Shaping an antibody Fv against a CBS domain-containing protein

The starting design is an antibody Fv whose heavy (VH) and light (VL) variable domains both rest on a largely loop-built surface of the target, a CBS domain-containing protein from Actinomycetota. All structures and outcomes here come from computation, not from experiment.

Target sequence: MQVRNGMSSVVLTVGPDHTLRDAARQMTNRRVGAAVVLDPDGAGPAIITERDLLLSLAAGEDPDAERVGRHLTSDVVYAAPNWSLEEAAAAMVRGQFRHLIVIDGGSVCGLLSMRDIVRCWTEDGSICDVPEGARFLRTA

Starting design: VH: QVQLQESGPGLVAPSQSLSITCTVSGFPVEFYAVNWVRQPPGKGLEWLGMINWAGDTYYNSALKSRLSISKDNSKSQVFLKMNSLHTDDTARYYCARASHYGMAYWGQGTTVTVSS VL: DIVLTQSPASLSASVGETVTITCRASGNIKYRLAWYQQKQGKSPQLLVYYADVLEDGVPSRFSGSGSGTQYSLKINSLQPDDFGSYYCQHLYKGRSTFGGGTKLEIK

This is the structural model for those sequences.
Amino acid sequence: MQVRNGMSSVVLTVGPDHTLRDAARQMTNRRVGAAVVLDPDGAGPAIITERDLLLSLAAGEDPDAERVGRHLTSDVVYAAPNWSLEEAAAAMVRGQFRHLIVIDGGSVCGLLSMRDIVRCWTEDGSICDVPEGARFLRTA
Amino acid sequence: QVQLQESGPGLVAPSQSLSITCTVSGFPVEFYAVNWVRQPPGKGLEWLGMINWAGDTYYNSALKSRLSISKDNSKSQVFLKMNSLHTDDTARYYCARASHYGMAYWGQGTTVTVSS
Amino acid sequence: DIVLTQSPASLSASVGETVTITCRASGNIKYRLAWYQQKQGKSPQLLVYYADVLEDGVPSRFSGSGSGTQYSLKINSLQPDDFGSYYCQHLYKGRSTFGGGTKLEIK
């Protein structure tokens, strides 16, 4: 099974100058845990997640003053739509992240989460090829 | 582990062309931007150009008539070509992988001397 | 194109002092500024990006600040390992510009 089979092709996008409150509102309205950050002045697509919002809140920051661009990591991991779900899962475990931006032909075409991978494997029957050392949540 | 390594000619005569290869490992080059930066002896950093994840190229406007950047994703290589060399092009040449709003990973650089 | 003017061009300081290096942009760069350290004979190392976000592994005695056209790098309690050259950088629409650099020397 490939990344394209499990990814969400309708992706919430935000800009780096959006506030964290705006990002949180949009993620909540769309019921998603992450948004792709598009900055035409940047090196490529980035991601902001619920965890990033939580970290800002824990630090006591004002969500109406904080900008999305200040809460991006220096690294981003991309996947191709034709990668196997096993490759994607291994990358997430190795890099300790839960989302991959899917790029095809130089454009963002989707977003894949660890939850998406688990959903694909459980709906398809059994999980036989879980990467060595990978741990998934066993309860919903 | 992200690594970049430059390989170039060392010594080149004026009016000739320079070709430098950046070989990368630890990441799929097709999904990242790679920059070229040079530093003349005893001087500051000068940005030369960049090739982004989509294959688009951007160049220092003062140098763009002489520069060409390309890549081979299957070989994990990025190429810099500079034509019509002058002695002022003597420098250490670096490739660097972009991250958001910066360049987190640099090669060790390769020295190119342009001399008769 | 944006021009970045760093000041001072050189600075002498003692271990334990606090120093500030400034980078002035010719136009509003909206926090899109990075700071690098370069020790003699070595490749540059990213310290700060997006004006004030510290790169992983960089000591917290380094901090960036600024907005609009005025940005600063502050180094608290200088250590012997902090001496070298410092550069600011702006990235805009795939293009990049470096400041002229600041050489920080031990007094």
């Amino acid at each position: 099974m490939q990344v394209r089979n499990g990814m969400s092709s309708v992706v919430l996008t935000v800009g780096p100058d959006h506030t964290l409150r705006d990002a949180a509102r949009q993620m909540t309205n769309r019921r998603v845990g992450a948004a792709v950050v598009l900055d035409p002045d940047g090196a490529g697509p980035a991601i902001i997640t619920e965890r990033d919002l939580l970290l800002s809140l824990a630090a006591g920051e004002d969500p109406d003053a904080e900008r999305v661009g200040r809460h991006l990591t220096s690294d981003v991991v991309y996947a191709a739509p034709n990668w196997s779900l096993e490759e994607a899962a291994a990358a997430m475990v190795r890099g300790q992240f839960r989302h991959l931006i899917v790029i095809d032909g130089g454009s963002v075409c989707g977003l894949l989460s660890m939850r998406d991978i688990v959903r694909c494997w459980t709906e398809d029957g059994s999980i036989c090829d879980v990467p060595e050392g990978a741990r998934f949540l066993r309860t919903a | 582990q992200v690594q970049l390594q430059e390989s170039g000619p060392g010594l080149v005569a004026p009016s000739q062309s320079l070709s430098i290869t950046c070989t990368v490992s630890g990441f799929p080059v097709e999904f990242y931007a790679v920059n070229w930066v040079r530093q003349p002896p005893g001087k500051g950093l000068e940005w030369l150009g960049m090739i982004n994840w989509a294959g688009d190229t951007y160049y220092n406007s003062a140098l763009k008539s002489r520069l060409s950047i390309s890549k081979d994703n299957s070989k994990s290589q990025v190429f810099l070509k500079m034509n019509s060399l002058h002695t002022d092009d003597t420098a250490r040449y670096y490739c660097a992988r972009a991250s958001h709003y910066g360049m987190a990973y640099w090669g060790q650089g390769t020295t190119v001397t342009v001399s008769s | 194109d944006i021009v970045l003017t760093q000041s001072p061009a050189s600075l002498s300081a003692s271990v334990g002092e606090t120093v500030t290096i400034t980078c002035r942009a010719s136009g509003n760069i909206k926090y899109r500024l990075a700071w690098y350290q370069q020790k003699q004979g070595k490749s540059p190392q990213l310290l700060v990006y997006y004006a004030d976000v510290l790169e992983d592994g960089v000591p917290s005695r380094f901090s960036g600040s600024g907005s609009g056209t005025q940005y600063s790098l502050k180094i608290n309690s200088l250590q012997p390992d902090d001496f070298g050259s410092y550069y600011c950088q702006h990235l805009y629409k795939g293009r990049s510009t470096f400041g002229g650099g600041t050489k920080l020397e031990i007094k």

Numbering is sequential along each chain. Binder residues carry VH or VL, and unprefixed residues belong to the target.

VH contributes mostly aromatic packing: VH F31 lies on Y78 and I103, VH W53 on G44, P45, G106 and S107, and VH H100 on A46 and L72, while VH Y101 hydrogen-bonds to D39. VL is more polar. VL R32 forms salt bridges with D17, D39 and D41, and VL Y50, VL D52 and VL V53 gather around R70. Each trial is compared with the parent sequence, the best design up to that point.

Trial 1. VH H100N replaces the CDR-H3 histidine on A46 and L72, and VL Y50S replaces the CDR-L2 tyrosine that hydrogen-bonds to D17 and packs against G69 and R70. Predicted affinity is severely compromised, and the parent stays. The variant finds no reliable placement on the target. Losing two rings probably removes too much contact surface, though their shares cannot be separated.

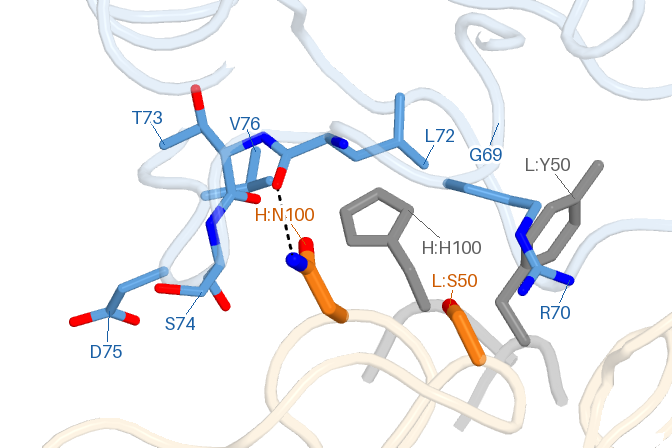
VH H100N and VL Y50S near G69, R70 and L72 to V76, with old side chains in gray, new ones in orange and target residues in blue. In every panel, a dashed line is a polar contact in that particular model; the text counts only contacts that most of the models share.

Trial 2. VL Y50F takes the hydroxyl off that same tyrosine, and VL V53L lengthens a CDR-L2 side chain resting on R70. With both in place, the Fv is expected to bind less well, so neither is kept. Its placement is again uncertain. Phenylalanine cannot make the hydroxyl's hydrogen bond and leucine may crowd R70, and either could be responsible.

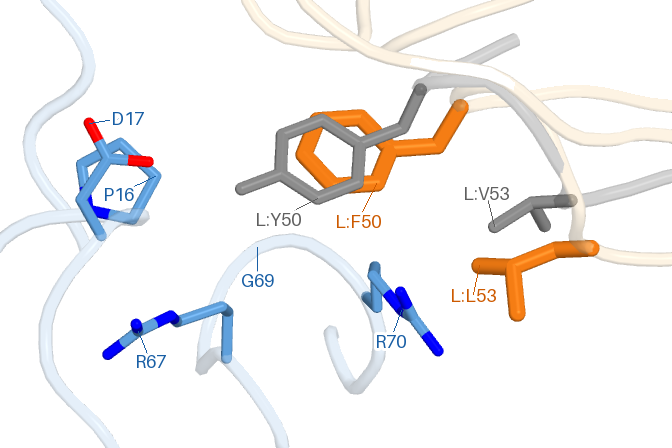
VL Y50F and VL V53L with P16, D17, R67, G69 and R70.

Trial 3. VH A33F enlarges a CDR-H1 alanine that only grazes A43. Carrying it, the Fv is predicted to bind far better, and this becomes the parent sequence. The ring lies on A43 and G44; VH F31 gains A79 and VL L91 gains A43, while VH W53 gives up G44. Alanine and glycine leave the target's backbone exposed, and a flat ring probably fills the space above it.

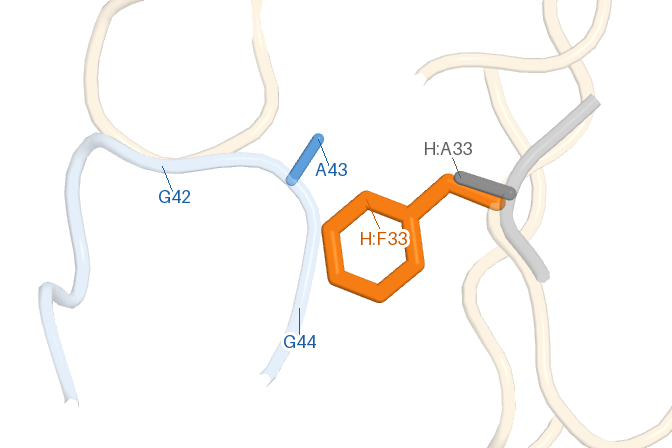
VH A33F beside G42, A43 and G44.

Trial 4. VH F31W enlarges the CDR-H1 ring that now packs among Y78, A79, A80, W83 and I103. The predicted consequence is weakened binding, and phenylalanine stays. The Fv shifts, putting the tryptophan on V77, W83 and A91. VH Y32 leaves Y78 and VH H100 loses a backbone hydrogen bond to A43, which a new salt bridge from VH R97 to D75 does not offset. The indole seems too large for the original site.

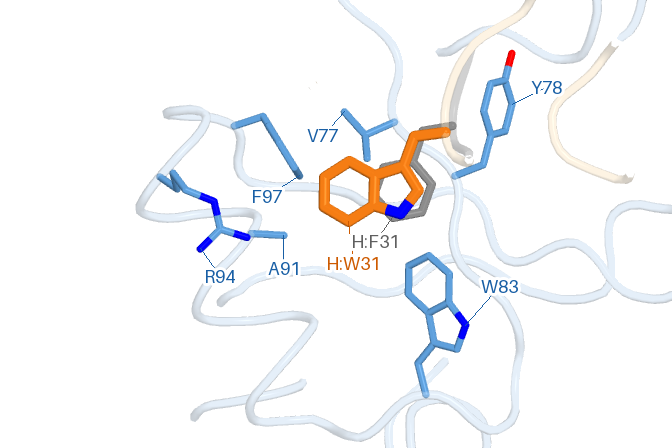
VH F31W with V77, Y78, W83 and A91, the parent laid onto the variant's pose.

Trial 5. VL D52W replaces the CDR-L2 aspartate that packs against R70 and forms a salt bridge with it. The computed verdict is strongly detrimental, and the mutation is dropped. No dependable pose emerges. Tryptophan can stack on arginine, but here the lost charge pair, the added bulk or both apparently outweigh that possibility.

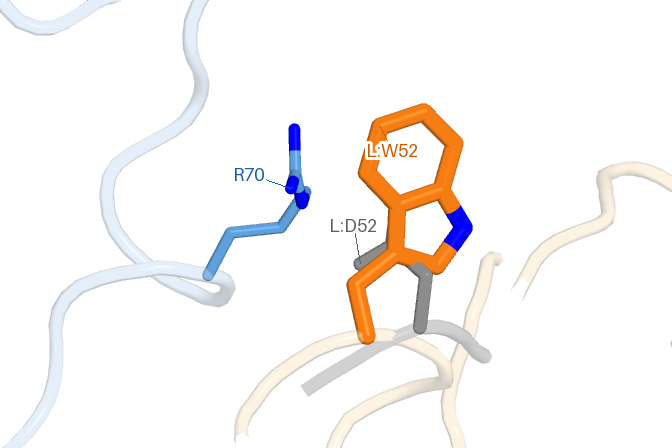
VL D52W next to R70.

Trial 6. VH F33Y adds a hydroxyl to the ring on A43 and G44, and VL Y92L replaces a CDR-L3 tyrosine that just brushes D41. Predicted affinity is essentially unaltered, so the parent is retained. VH Y33 covers the same two residues, and VL L92 packs on D41. The ring seems to be what counts at VH 33, although small opposing effects could be hidden in the pair.

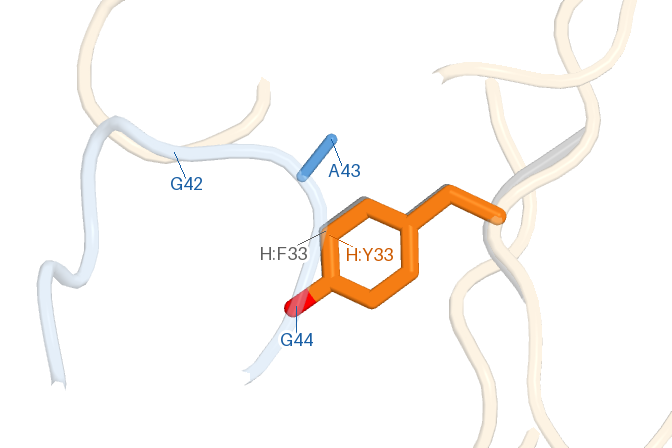
VH F33Y beside G42, A43 and G44.

Trial 7. VH A54E changes a CDR-H2 alanine at the fringe of G106, and VL Y49S changes a framework tyrosine with no persistent target contact. The variant is expected to bind about as well as the parent and is not adopted. The glutamate packs on G106 without finding a charged partner, the serine makes no lasting contact, and VL K93 loses its backbone hydrogen bond to D41. Both positions look peripheral.

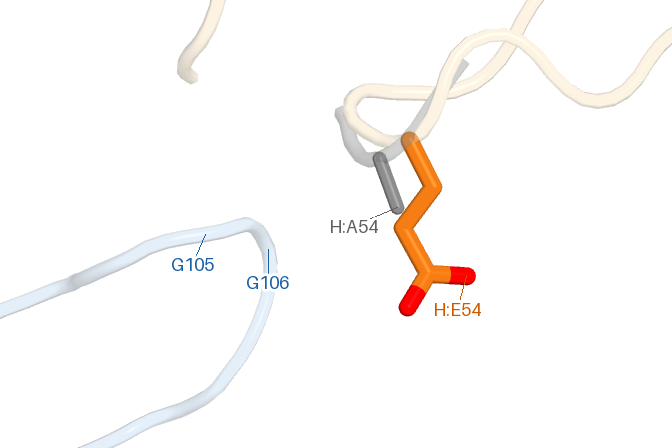
VH A54E near G105 and G106.

Trial 8. VH P28F replaces a CDR-H1 proline that has no regular contact with the target. Carrying it, the Fv is predicted to bind better, and it becomes the parent sequence. The phenylalanine reaches W83, which VH F31 also touches. This probably extends the aromatic cluster and covers more of the indole.

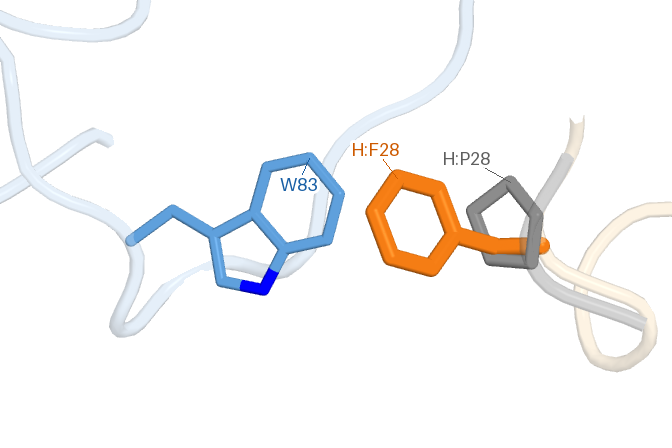
VH P28F beside W83.

Trial 9. VH H100V replaces the CDR-H3 histidine, which in this parent packs on L72, hydrogen-bonds to the backbone of T73 and pairs its own backbone with that of A43. The modelled result is weakened binding, and histidine stays. Valine touches V76 instead, and the Fv slides: VH F28 moves from W83 to A91 and R94, and VH F31 leaves Y78 and A79. Valine offers no side-chain hydrogen bond, so the histidine's polar ring likely helps hold the register.

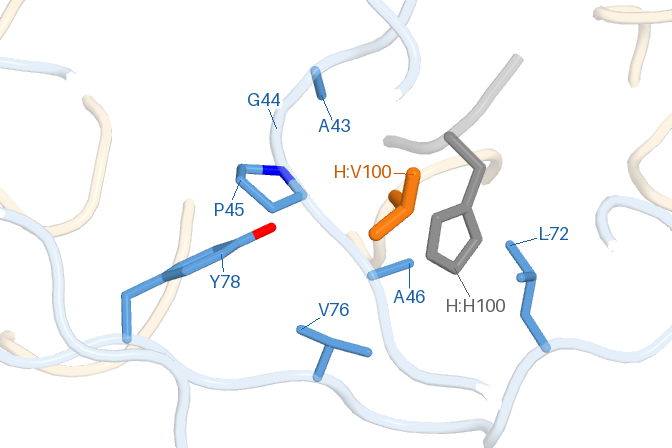
VH H100V with A43 to A46, L72, V76 and Y78.

Trial 10. VL Y50N changes the CDR-L2 tyrosine alone, which here hydrogen-bonds to D17 and the backbone of P16 and packs on G69 and R70. The prediction is that it is detrimental, and it is not kept. Only a backbone hydrogen bond with R70 is made, and the pose shifts, again pulling VH F28 off W83 and VH F31 off Y78 and A79. Asparagine is presumably too short to span the two patches that tyrosine connects.

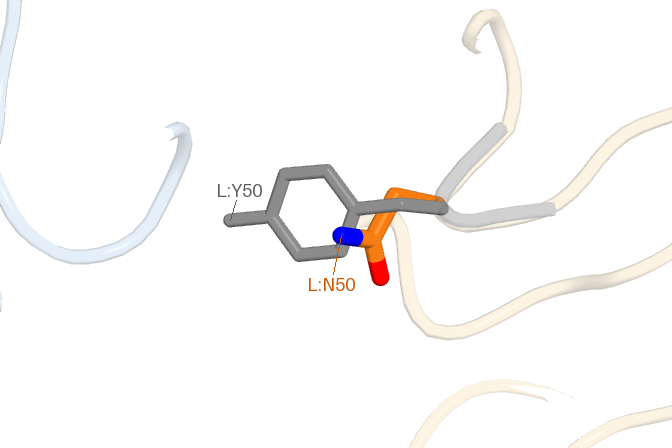
VL Y50N with the parent laid onto the variant's pose, where no target residue is close enough to draw.

Trial 11. VH F31M puts a flexible chain in place of the ring among Y78, A79, A80, W83 and I103. Predicted affinity falls sharply, and the parent stands. Methionine touches V77, Y78 and W83 but misses A79, A80 and I103. The contacts of VH Y32 with Y78, VH H100 with A43 and VH Y101 with D39 also suffer, despite a new salt bridge from VL K30 to D41. Taken with the tryptophan result, this suggests that the site selects for phenylalanine's shape as well as its hydrophobicity.

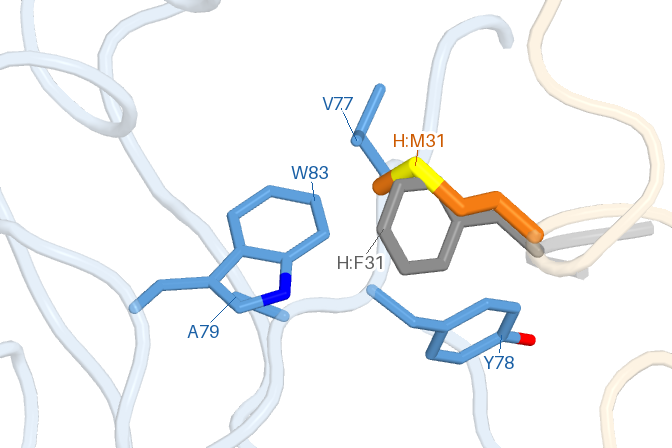
VH F31M with V77, Y78, A79 and W83, the parent laid onto the variant's pose.

Trial 12. VH Y32M replaces the CDR-H1 tyrosine lying against Y78. With methionine there, the Fv is expected to bind less well, so tyrosine is retained. The new side chain holds no lasting contact, VH W53 comes away from I103, and VL R32 stops packing on D41. Ring-to-ring contact with Y78 probably helps seat the Fv.

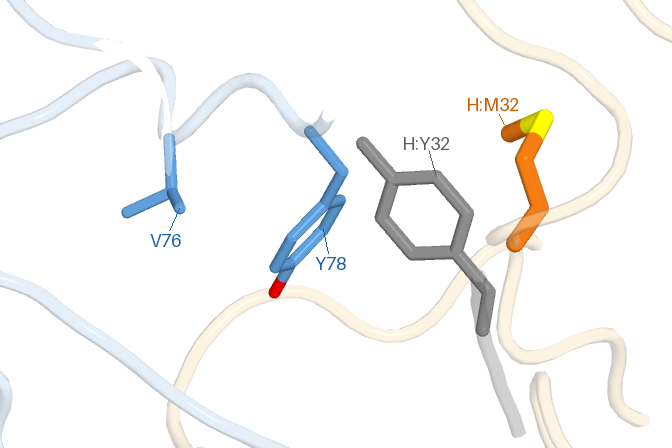
VH Y32M near V76 and Y78.

Trial 13. VL R32K replaces the CDR-L1 arginine that bridges D17, D39 and D41, and VL Y50H replaces the tyrosine linking P16 and D17 to G69 and R70. Carrying both, the Fv is predicted to bind far worse, and neither goes forward. Lysine still packs on D41 but keeps a salt bridge only with D39. Histidine packs on R70 and hydrogen-bonds to the backbone of G69, without reaching P16 or D17, and the pose shifts. Arginine's broad guanidinium likely suits clustered carboxylates better than a single amine does, but the loss cannot be assigned to either mutation.

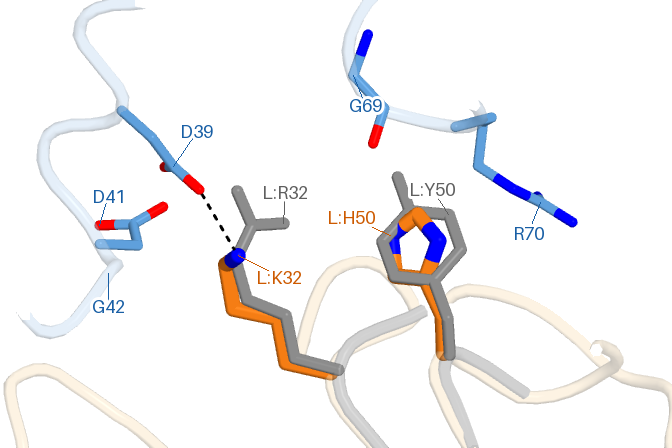
VL R32K and VL Y50H with D39, D41, G42, G69 and R70, the parent laid onto the variant's pose.

Trial 14. VL V53W enlarges the CDR-L2 valine that rests on R70. The predicted consequence is greatly weakened binding, and valine stays. The variant has no trustworthy pose, so contacts cannot explain the result. Limited room beside R70 is a reasonable guess and would also fit the earlier variant containing leucine here.

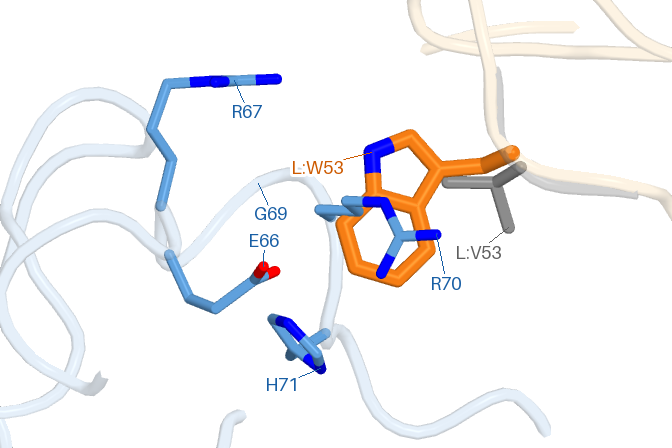
VL V53W near E66, R67, G69, R70 and H71, the variant laid onto the parent's pose.

Trial 15. VL K93E reverses the charge of a CDR-L3 residue that makes a backbone hydrogen bond to D41. The computed effect is inconsequential, and the parent is kept. The hydrogen bond survives even with the new carboxylate close to D41, and VH W53 regains G44. A contact made through the backbone probably leaves the side chain fairly free to vary.

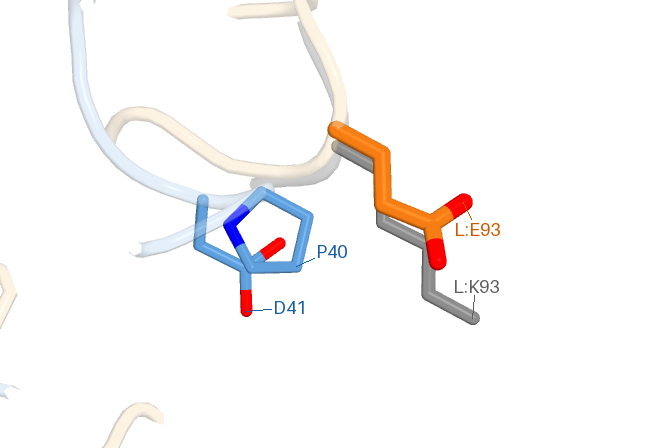
VL K93E beside P40 and D41.

Trial 16. VH W53L shrinks the CDR-H2 tryptophan spread over P45, I103, G106, S107 and V108, and VL R95G removes a CDR-L3 side chain with no stable target contact. Predicted affinity improves, and both mutations are carried forward. Leucine keeps P45, I103 and G106, while the glycine stays out of contact. VL K93 gains P40, and VL L91 leaves D41. The contacts do not clearly explain the gain; a neater fit at VH 53 or a more adaptable CDR-L3 could each contribute.

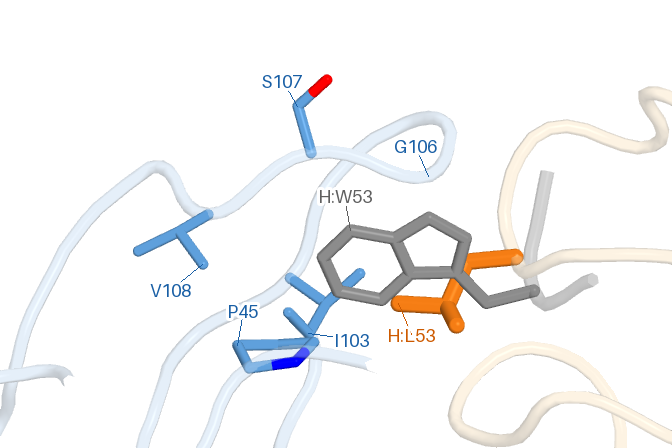
VH W53L with P45, I103, G106, S107 and V108.

The best design overall carries VH P28F, VH A33F, VH W53L and VL R95G. It has a confidently modelled interface and is predicted to bind far better than the starting Fv.

Final design: VH: QVQLQESGPGLVAPSQSLSITCTVSGFFVEFYFVNWVRQPPGKGLEWLGMINLAGDTYYNSALKSRLSISKDNSKSQVFLKMNSLHTDDTARYYCARASHYGMAYWGQGTTVTVSS VL: DIVLTQSPASLSASVGETVTITCRASGNIKYRLAWYQQKQGKSPQLLVYYADVLEDGVPSRFSGSGSGTQYSLKINSLQPDDFGSYYCQHLYKGGSTFGGGTKLEIK

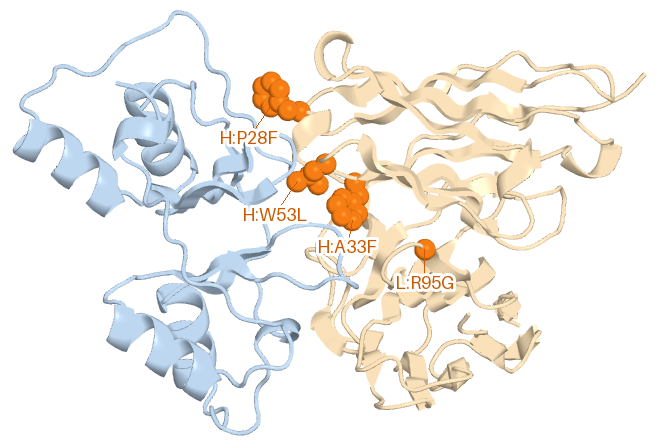
The final complex, with the target in pale blue, the Fv in pale orange and the side chains that differ from the start as orange spheres.

Against this target, the predictions favor an aromatic CDR-H1: phenylalanine at VH 28 against W83, phenylalanine at VH 31 among Y78, A79, A80, W83 and I103, tyrosine at VH 32 on Y78, and phenylalanine, or probably tyrosine, at VH 33 over A43 and G44. Leucine suffices at VH 53, at least alongside glycine at VL 95. In CDR-H3, histidine at VH 100 is favored for combining packing with hydrogen bonding, next to VH Y101, which bonds to D39 but was never varied.

On the VL side, the predictions favor tyrosine at VL 50 spanning from P16 to R70, with aspartate at VL 52 and a compact valine at VL 53 against that arginine. Arginine at VL 32 appears to suit D17, D39 and D41, though it was never changed alone. VH 54, VL 49, VL 92 and VL 93 look tolerant of the substitutions tried. The changes to avoid are tryptophan at VH 31, VL 52 or VL 53, and giving up the ring at VH 31, VH 32, VH 100 or VL 50.